A lysine stands in the short loop between a helix and a strand of the putative 60S ribosomal protein L30 from Entamoeba, its long, positively charged side chain flanked by hydrophobic neighbors. This protein is the target, and the binder is an antibody Fv with a heavy chain (HC) and a light chain (LC). All structures and outcomes here are computed, with designs judged at their predicted interfaces, and none is measured.

Target sequence: MSSTKQAKKTQEGVNSKLALVTKSGKYVLGTKATLKTIRDGKSKLVIISSNCPPLERAKIEYYAVLAKVQVVHYAGSNVDLGTACGRYFAVSVLSIIDGGDSDILKASE

Starting Fv: VH: EVQLQQSGAELVRAGSSVKMSCKASGYTFTYYHMNWVKQRPGQGLEWIGYIYPGSGETKYNEKFKGKTTLTVDKSSSTAYMQLRSLTSEDSAVYFCARALKTDLFIFMDYWGQGTTLTVSS VL: DIQMTQTTSSLSASLGDRVTISCRASQDISNKLNWYQQKPDGTVKLLIYYTVLLDSGVPSRFSGSGSGTDYSLTISNLEQEDIATYFCQQGGSSPYTFGGGTKLEIK

Numbering runs sequentially along each chain, and residues marked HC or LC are the antibody's. Each candidate is compared with the reference, the best design so far. The first reference is the starting Fv, which has no reliably predicted binding pose.

## Candidate 1: HC 28

One would expect the HC Thr28 to Ser variant to bind the target more tightly than the reference. A credible pose now emerges, with this CDR-H1 serine grazing target Gln70, Lys106, Ala107 and Ser108. Serine keeps the hydroxyl and drops a methyl group, which may ease the fit against the target's C-terminal tail, though such faint contacts explain little. The mutation is kept.

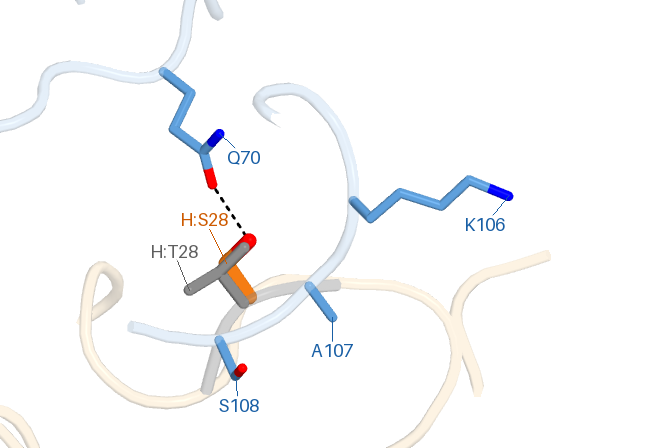
HC Thr28 to Ser near target Gln70 and Lys106 to Ser108, with the old binder laid onto the new pose, the old side chain gray, the new one orange and target residues blue. Here and below, any dashes link polar atoms that lie close in one sampled model; the description keeps to bonds found in a majority of the models.

## Candidate 2: HC 100

Under HC Leu100 to Ile, the interface is predicted to weaken. The leucine, in CDR-H3, packs against target Val65 and Lys68, whereas the variant cannot be placed with confidence. Isoleucine is equally large but branches closer to the backbone, so shape may matter in this setting. Leucine stays.

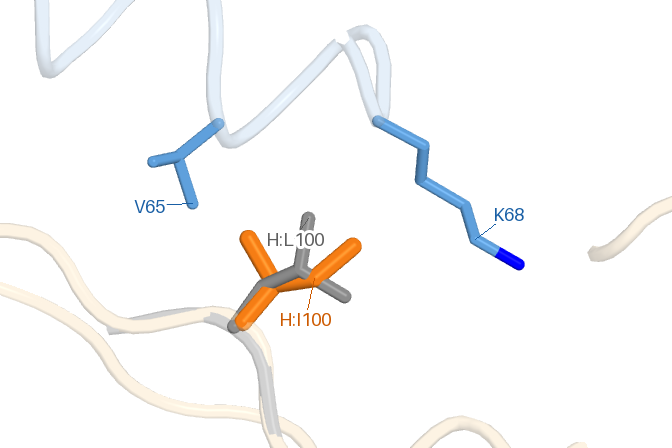
HC Leu100 to Ile, overlaid on the earlier pose beside target Val65 and Lys68.

## Candidate 3: HC 109

Modeled here is HC Asp109 to Val, and it appears to impair binding severely. The CDR-H3 aspartate lies against target Lys68 and forms a salt bridge with it. Valine offers the lysine no opposite charge, a likely reason that no dependable pose remains. Aspartate is retained.

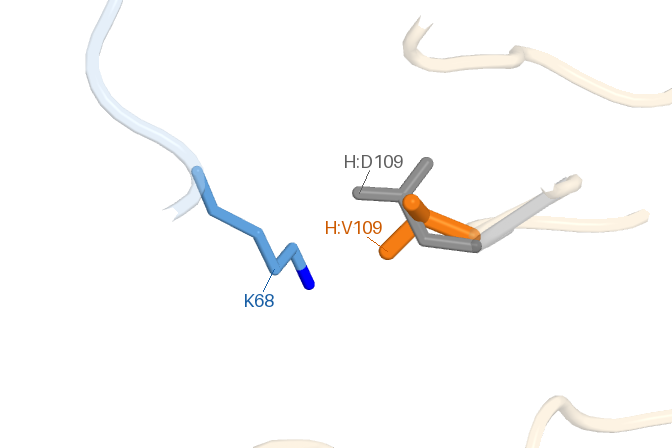
HC Asp109 to Val, overlaid on the earlier pose beside target Lys68.

## Candidate 4: HC 100

The HC Leu100 to Ala variant is expected to bind far more weakly than the reference. Alanine's lone methyl group probably cannot cover target Val65 and the hydrocarbon stem of Lys68 as leucine does, and the pose becomes uncertain. The reference stands.

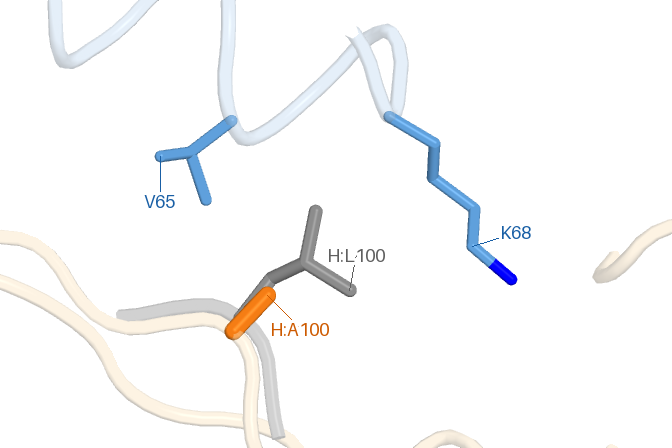
HC Leu100 to Ala, with target Val65 and Lys68.

## Candidate 5: HC 28, 31, 100 and 101

With HC Ser28 to Thr, Tyr31 to Trp, Leu100 to Ile and Lys101 to Glu together, the predicted interface becomes weaker. In the reference, HC Tyr31 rests on target Gln70 and Val72, and HC Lys101 just brushes target Val65. The variant has no trustworthy pose. It undoes candidate 1 and repeats candidate 2, either of which could account for the loss, so it says little about the tryptophan or glutamate. None of these is kept.

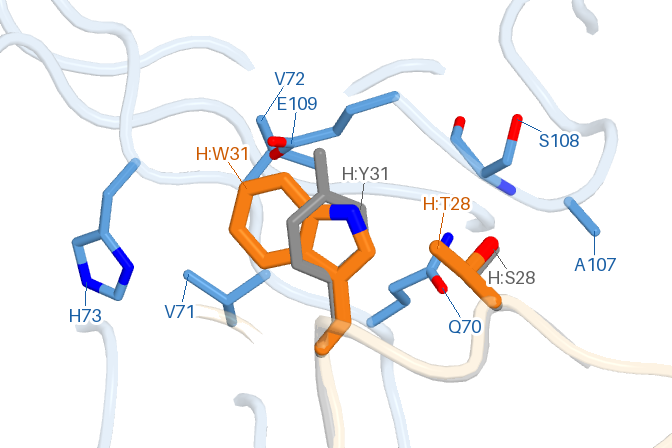
HC Tyr31 to Trp and Ser28 to Thr, overlaid on the earlier pose near target Gln70 to His73 and Ala107 to Glu109.

## Candidate 6: HC 30

In the model, HC Thr30 to Glu appears to enhance binding. The threonine has no lasting contact with the target, but glutamate is longer and negatively charged, and it forms a salt bridge with Lys17 on a target helix. That pairing seems to outweigh the loss of packing between HC Tyr31 and target Gln70. Glutamate joins the reference.

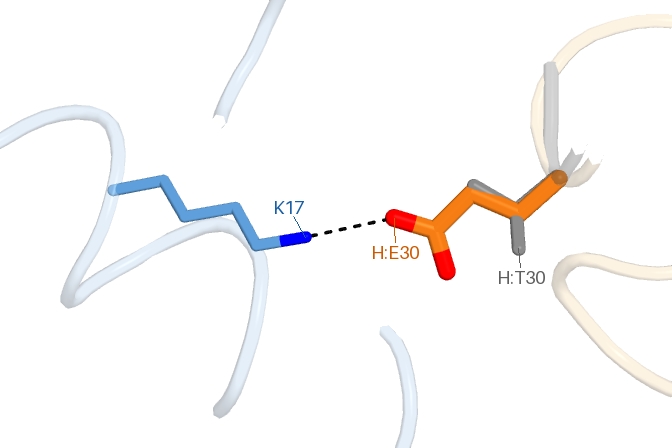
HC Thr30 to Glu beside target Lys17, with the old binder laid onto the new pose.

## Candidate 7: HC 54

One would expect HC Gly54 to Leu to give tighter binding than the reference. This CDR-H2 position already hydrogen-bonds through its backbone to target Thr10. Leucine preserves that bond and adds a nonpolar side chain that packs on the same threonine. Elsewhere, the backbone of HC Ala24 gains a hydrogen bond to target Ser108, and HC Tyr31 settles back onto target Gln70, so the benefit may extend beyond the new side chain. Leucine is carried forward.

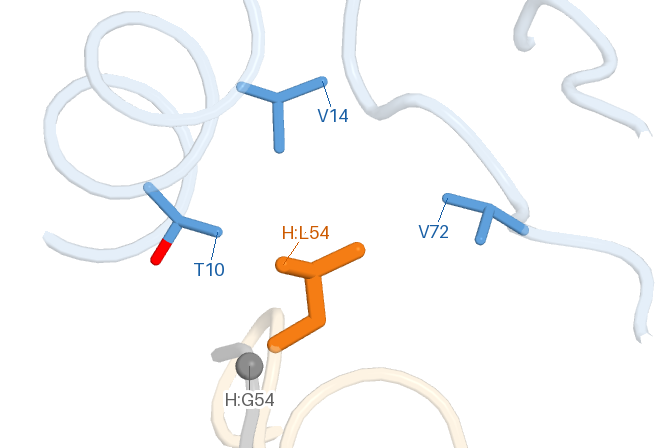
HC Gly54 to Leu, with target Thr10, Val14 and Val72.

## Candidate 8: HC 27, 100 and 102, and LC 53

Under HC Tyr27 to Lys, HC Leu100 to Arg, HC Thr102 to Arg and LC Leu53 to Ile, the interface is predicted to become much weaker. Every replaced residue touches the target. HC Tyr27 hydrogen-bonds through its backbone to Ser108, HC Leu100 packs on Lys68 and Gln70, HC Thr102 on Glu61 and Val65, and LC Leu53 on Leu66.

The variant has no convincing pose. Added positive charge near target Lys68 is a plausible cause, but no single mutation can be blamed. The set is discarded.

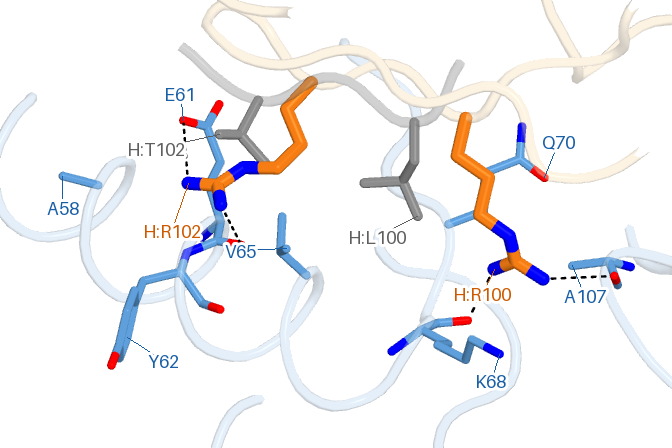
HC Thr102 to Arg and Leu100 to Arg, with target residues including Glu61, Val65, Lys68 and Gln70.

## Candidate 9: HC 106

The modeled mutation is HC Ile106 to Ser, and it appears to leave binding essentially unaffected. Although this position lies in CDR-H3, neither residue makes steady contact with the target, which presumably lets a small polar group replace a hydrophobic one. The reference keeps isoleucine.

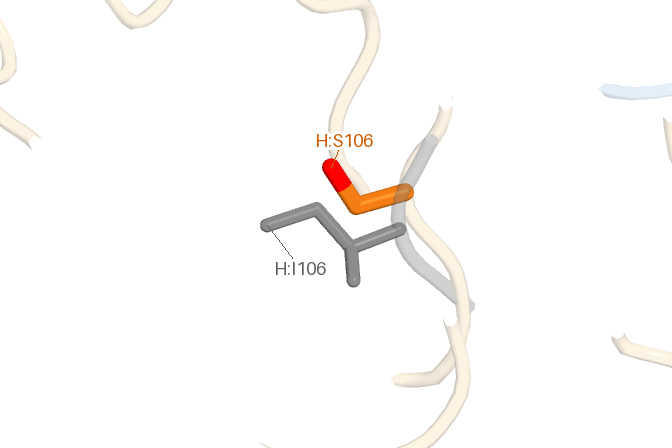
HC Ile106 to Ser, with no target residue close enough to draw.

## Candidate 10: HC 31

The HC Tyr31 to Trp variant is expected to bind more tightly than the reference. Tyrosine packs on target Leu45, Gln70, Val72 and Ile104. Tryptophan gives up the packing on Gln70 but reaches Val14, while preserving the hydrogen bonds from its own backbone to Gln70 and to the backbone of Ile104. HC Leu100 also picks up target Val69.

The larger ring seems to fill this hydrophobic patch better, a benefit that could not be seen amid the other mutations of candidate 5. Tryptophan is adopted.

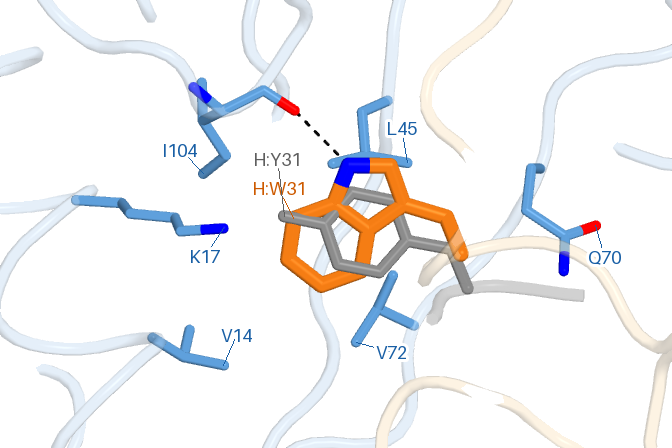
HC Tyr31 to Trp among target Val14, Lys17, Leu45, Gln70, Val72 and Ile104.

## Candidate 11: HC 110

Under HC Tyr110 to Gln, the predicted interface is neither clearly stronger nor weaker. Tyrosine only skims target Lys68, and glutamine makes no consistent contact. A close approach of like charges between HC Arg98 and that lysine also disappears, with no evident net benefit. Tyrosine remains.

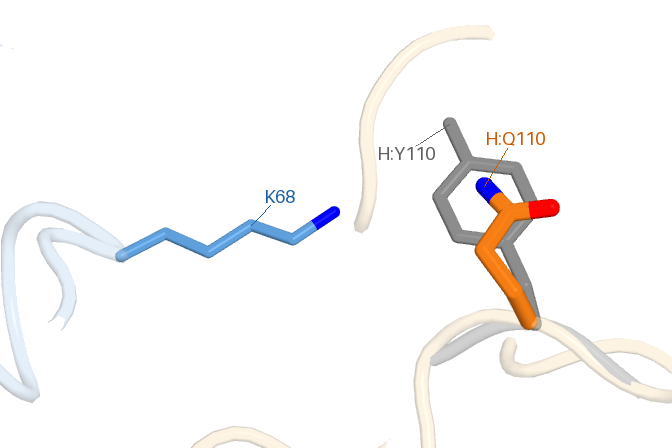
HC Tyr110 to Gln, with target Lys68.

## Candidate 12: HC 33, 55 and 100, and LC 52

Modeled together, HC His33 to Tyr, HC Ser55 to Asn, HC Leu100 to Ile and LC Val52 to Asp appear to enhance binding. Locally, little changes. HC 33 still grazes target Gln70, HC 55 still grazes Gln6 and Thr10, and LC 52 has no steady contact. HC Ile100 holds on to target Lys68 and Gln70 but loses Val69.

The gains lie elsewhere. The backbone of HC Lys101 hydrogen-bonds to target Gln70, LC Tyr49 packs on target Lys68, and HC Arg98 no longer crowds that lysine. HC Ser28 moves its hydrogen bond from the backbone of target Leu105 to that of Ile104. No mutation can be credited alone, although isoleucine, unfavorable in candidate 2, is evidently tolerated in this company. All four are kept.

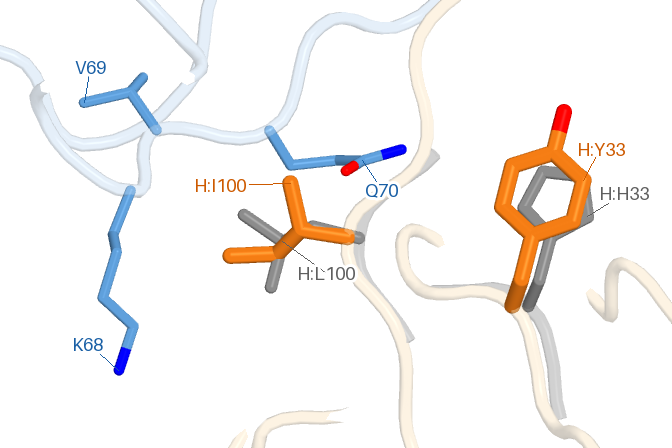
HC Leu100 to Ile and His33 to Tyr, with target Lys68, Val69 and Gln70.

## Candidate 13: HC 105

One would expect the HC Phe105 to Tyr variant to bind about as tightly as the reference. Either ring packs on target Val65, so the added hydroxyl seems to contribute little. HC Ile100 loses its packing on target Gln70 and HC Asp103 its packing on Glu61, at no apparent cost. Phenylalanine stays.

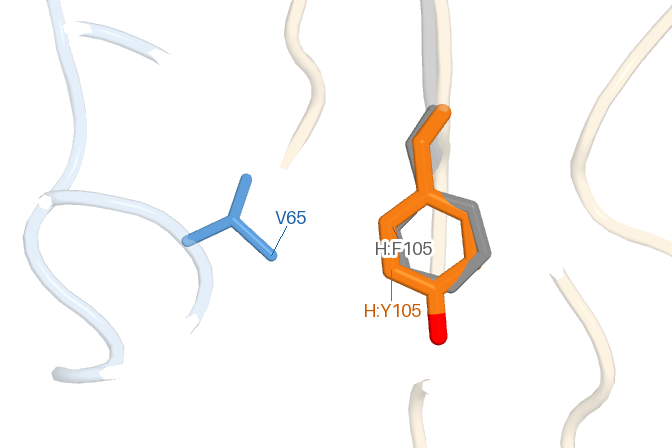
HC Phe105 to Tyr, with target Val65.

## Candidate 14: HC 31

Under HC Trp31 to Tyr, the interface is predicted to become much weaker. Tyrosine still packs on target Leu45, Val72 and Ile104, but it loses Val14 and the backbone hydrogen bond to Gln70. HC Ile100 also slips off target Gln70, and the hydrogen bond from HC Ser28 returns from target Ile104 to Leu105. This reversal of candidate 10 supports the inference that the patch needs the larger ring. Tryptophan is retained.

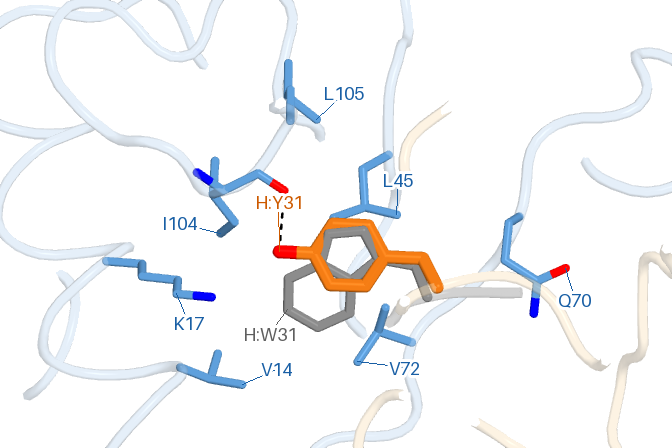
HC Trp31 to Tyr, with target residues including Val14, Leu45, Gln70, Val72 and Ile104.

## Candidate 15: HC 107

This model carries HC Phe107 to Trp, which appears to impair binding severely. Phenylalanine packs on target Lys68, and tryptophan touches Val65 as well. Meanwhile LC Tyr49 and Tyr50 both gain contact with target Val65, and LC Tyr50 loses Tyr62 and Leu66. The extra bulk may disturb how the light chain sits on this helix, so new contacts need not mean a better fit. The mutation is dropped.

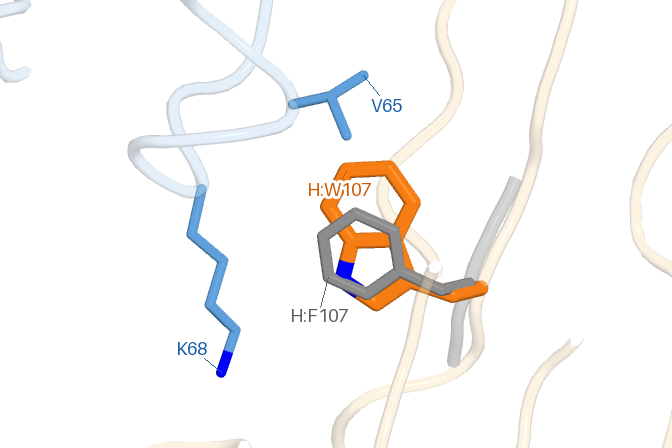
HC Phe107 to Trp, with target Val65 and Lys68.

## Candidate 16: HC 30

The HC Glu30 to Gly variant is expected to bind far more weakly than the reference. The salt bridge with target Lys17 vanishes and nothing replaces it. Glycine may also loosen the loop, but threonine fares worse than glutamate here too, which points to the charge pair. Glutamate stays.

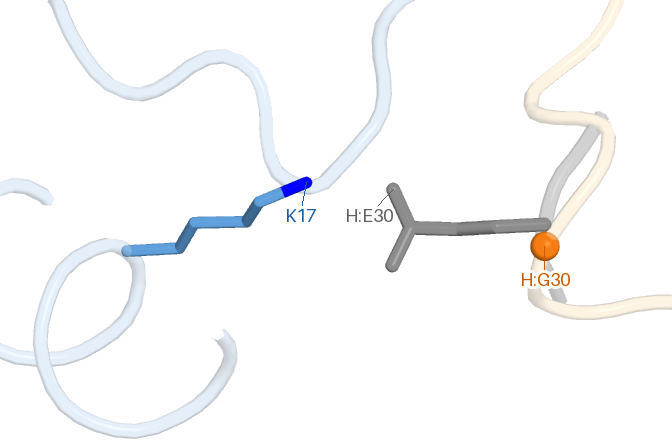
HC Glu30 to Gly, with target Lys17.

## Candidate 17: HC 100

Under HC Ile100 to Val, the predicted interface becomes weaker. Valine, one carbon smaller, still packs on target Gln70 but no longer on Lys68. As with alanine, the side chain seems too short to cover the lysine. Isoleucine is retained.

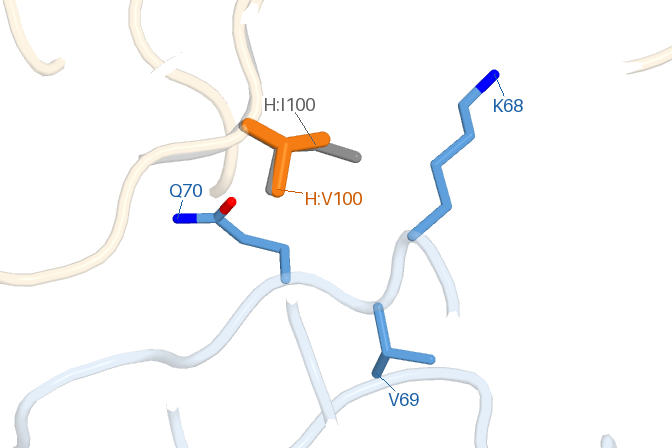
HC Ile100 to Val, with target Lys68, Val69 and Gln70.

## The resulting design

The best design overall is candidate 12, which has a confidently modeled interface and is predicted to bind far better than the starting Fv. It carries HC Ser28, Glu30, Trp31, Tyr33, Leu54, Asn55 and Ile100, together with LC Asp52.

Final Fv: VH: EVQLQQSGAELVRAGSSVKMSCKASGYSFEWYYMNWVKQRPGQGLEWIGYIYPLNGETKYNEKFKGKTTLTVDKSSSTAYMQLRSLTSEDSAVYFCARAIKTDLFIFMDYWGQGTTLTVSS VL: DIQMTQTTSSLSASLGDRVTISCRASQDISNKLNWYQQKPDGTVKLLIYYTDLLDSGVPSRFSGSGSGTDYSLTISNLEQEDIATYFCQQGGSSPYTFGGGTKLEIK

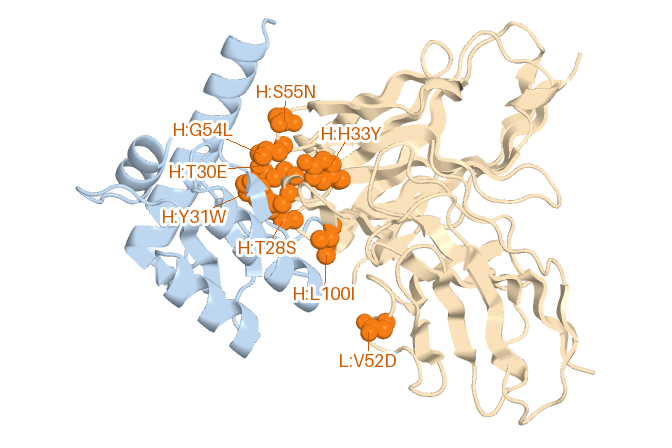
The whole final complex, with the target pale blue, the binder pale orange and side chains that differ from the start as orange spheres.

## What the target wants

The predictions favor surrounding target Lys68 with acids for its charge and nonpolar groups for its stem. HC Asp109 and LC Asp55 supply the salt bridges, while HC Ile100, HC Phe107 and LC Tyr49 supply the packing. HC 100 does best with a leucine-sized hydrophobic residue, the choice of isomer apparently depending on the rest of the design.

They also favor tryptophan at HC 31 against target Val14, Leu45, Val72 and Ile104, glutamate at HC 30 facing Lys17, and leucine at HC 54 on Thr10. Serine at HC 28 suits the target's tail, where neighboring backbone groups hydrogen-bond to Ser108. Along the target helix, HC Asp103 pairs with Arg57, either phenylalanine or tyrosine at HC 105 covers Val65, and LC Tyr50 and Leu53 rest on Leu66.

The substitutions tried at HC 106 and 110 make little difference. What the predictions discourage is removing the acid at HC 30 or 109, shrinking HC 31 or 100, enlarging HC 107 to tryptophan and, more tentatively, bringing positive charge close to target Lys68.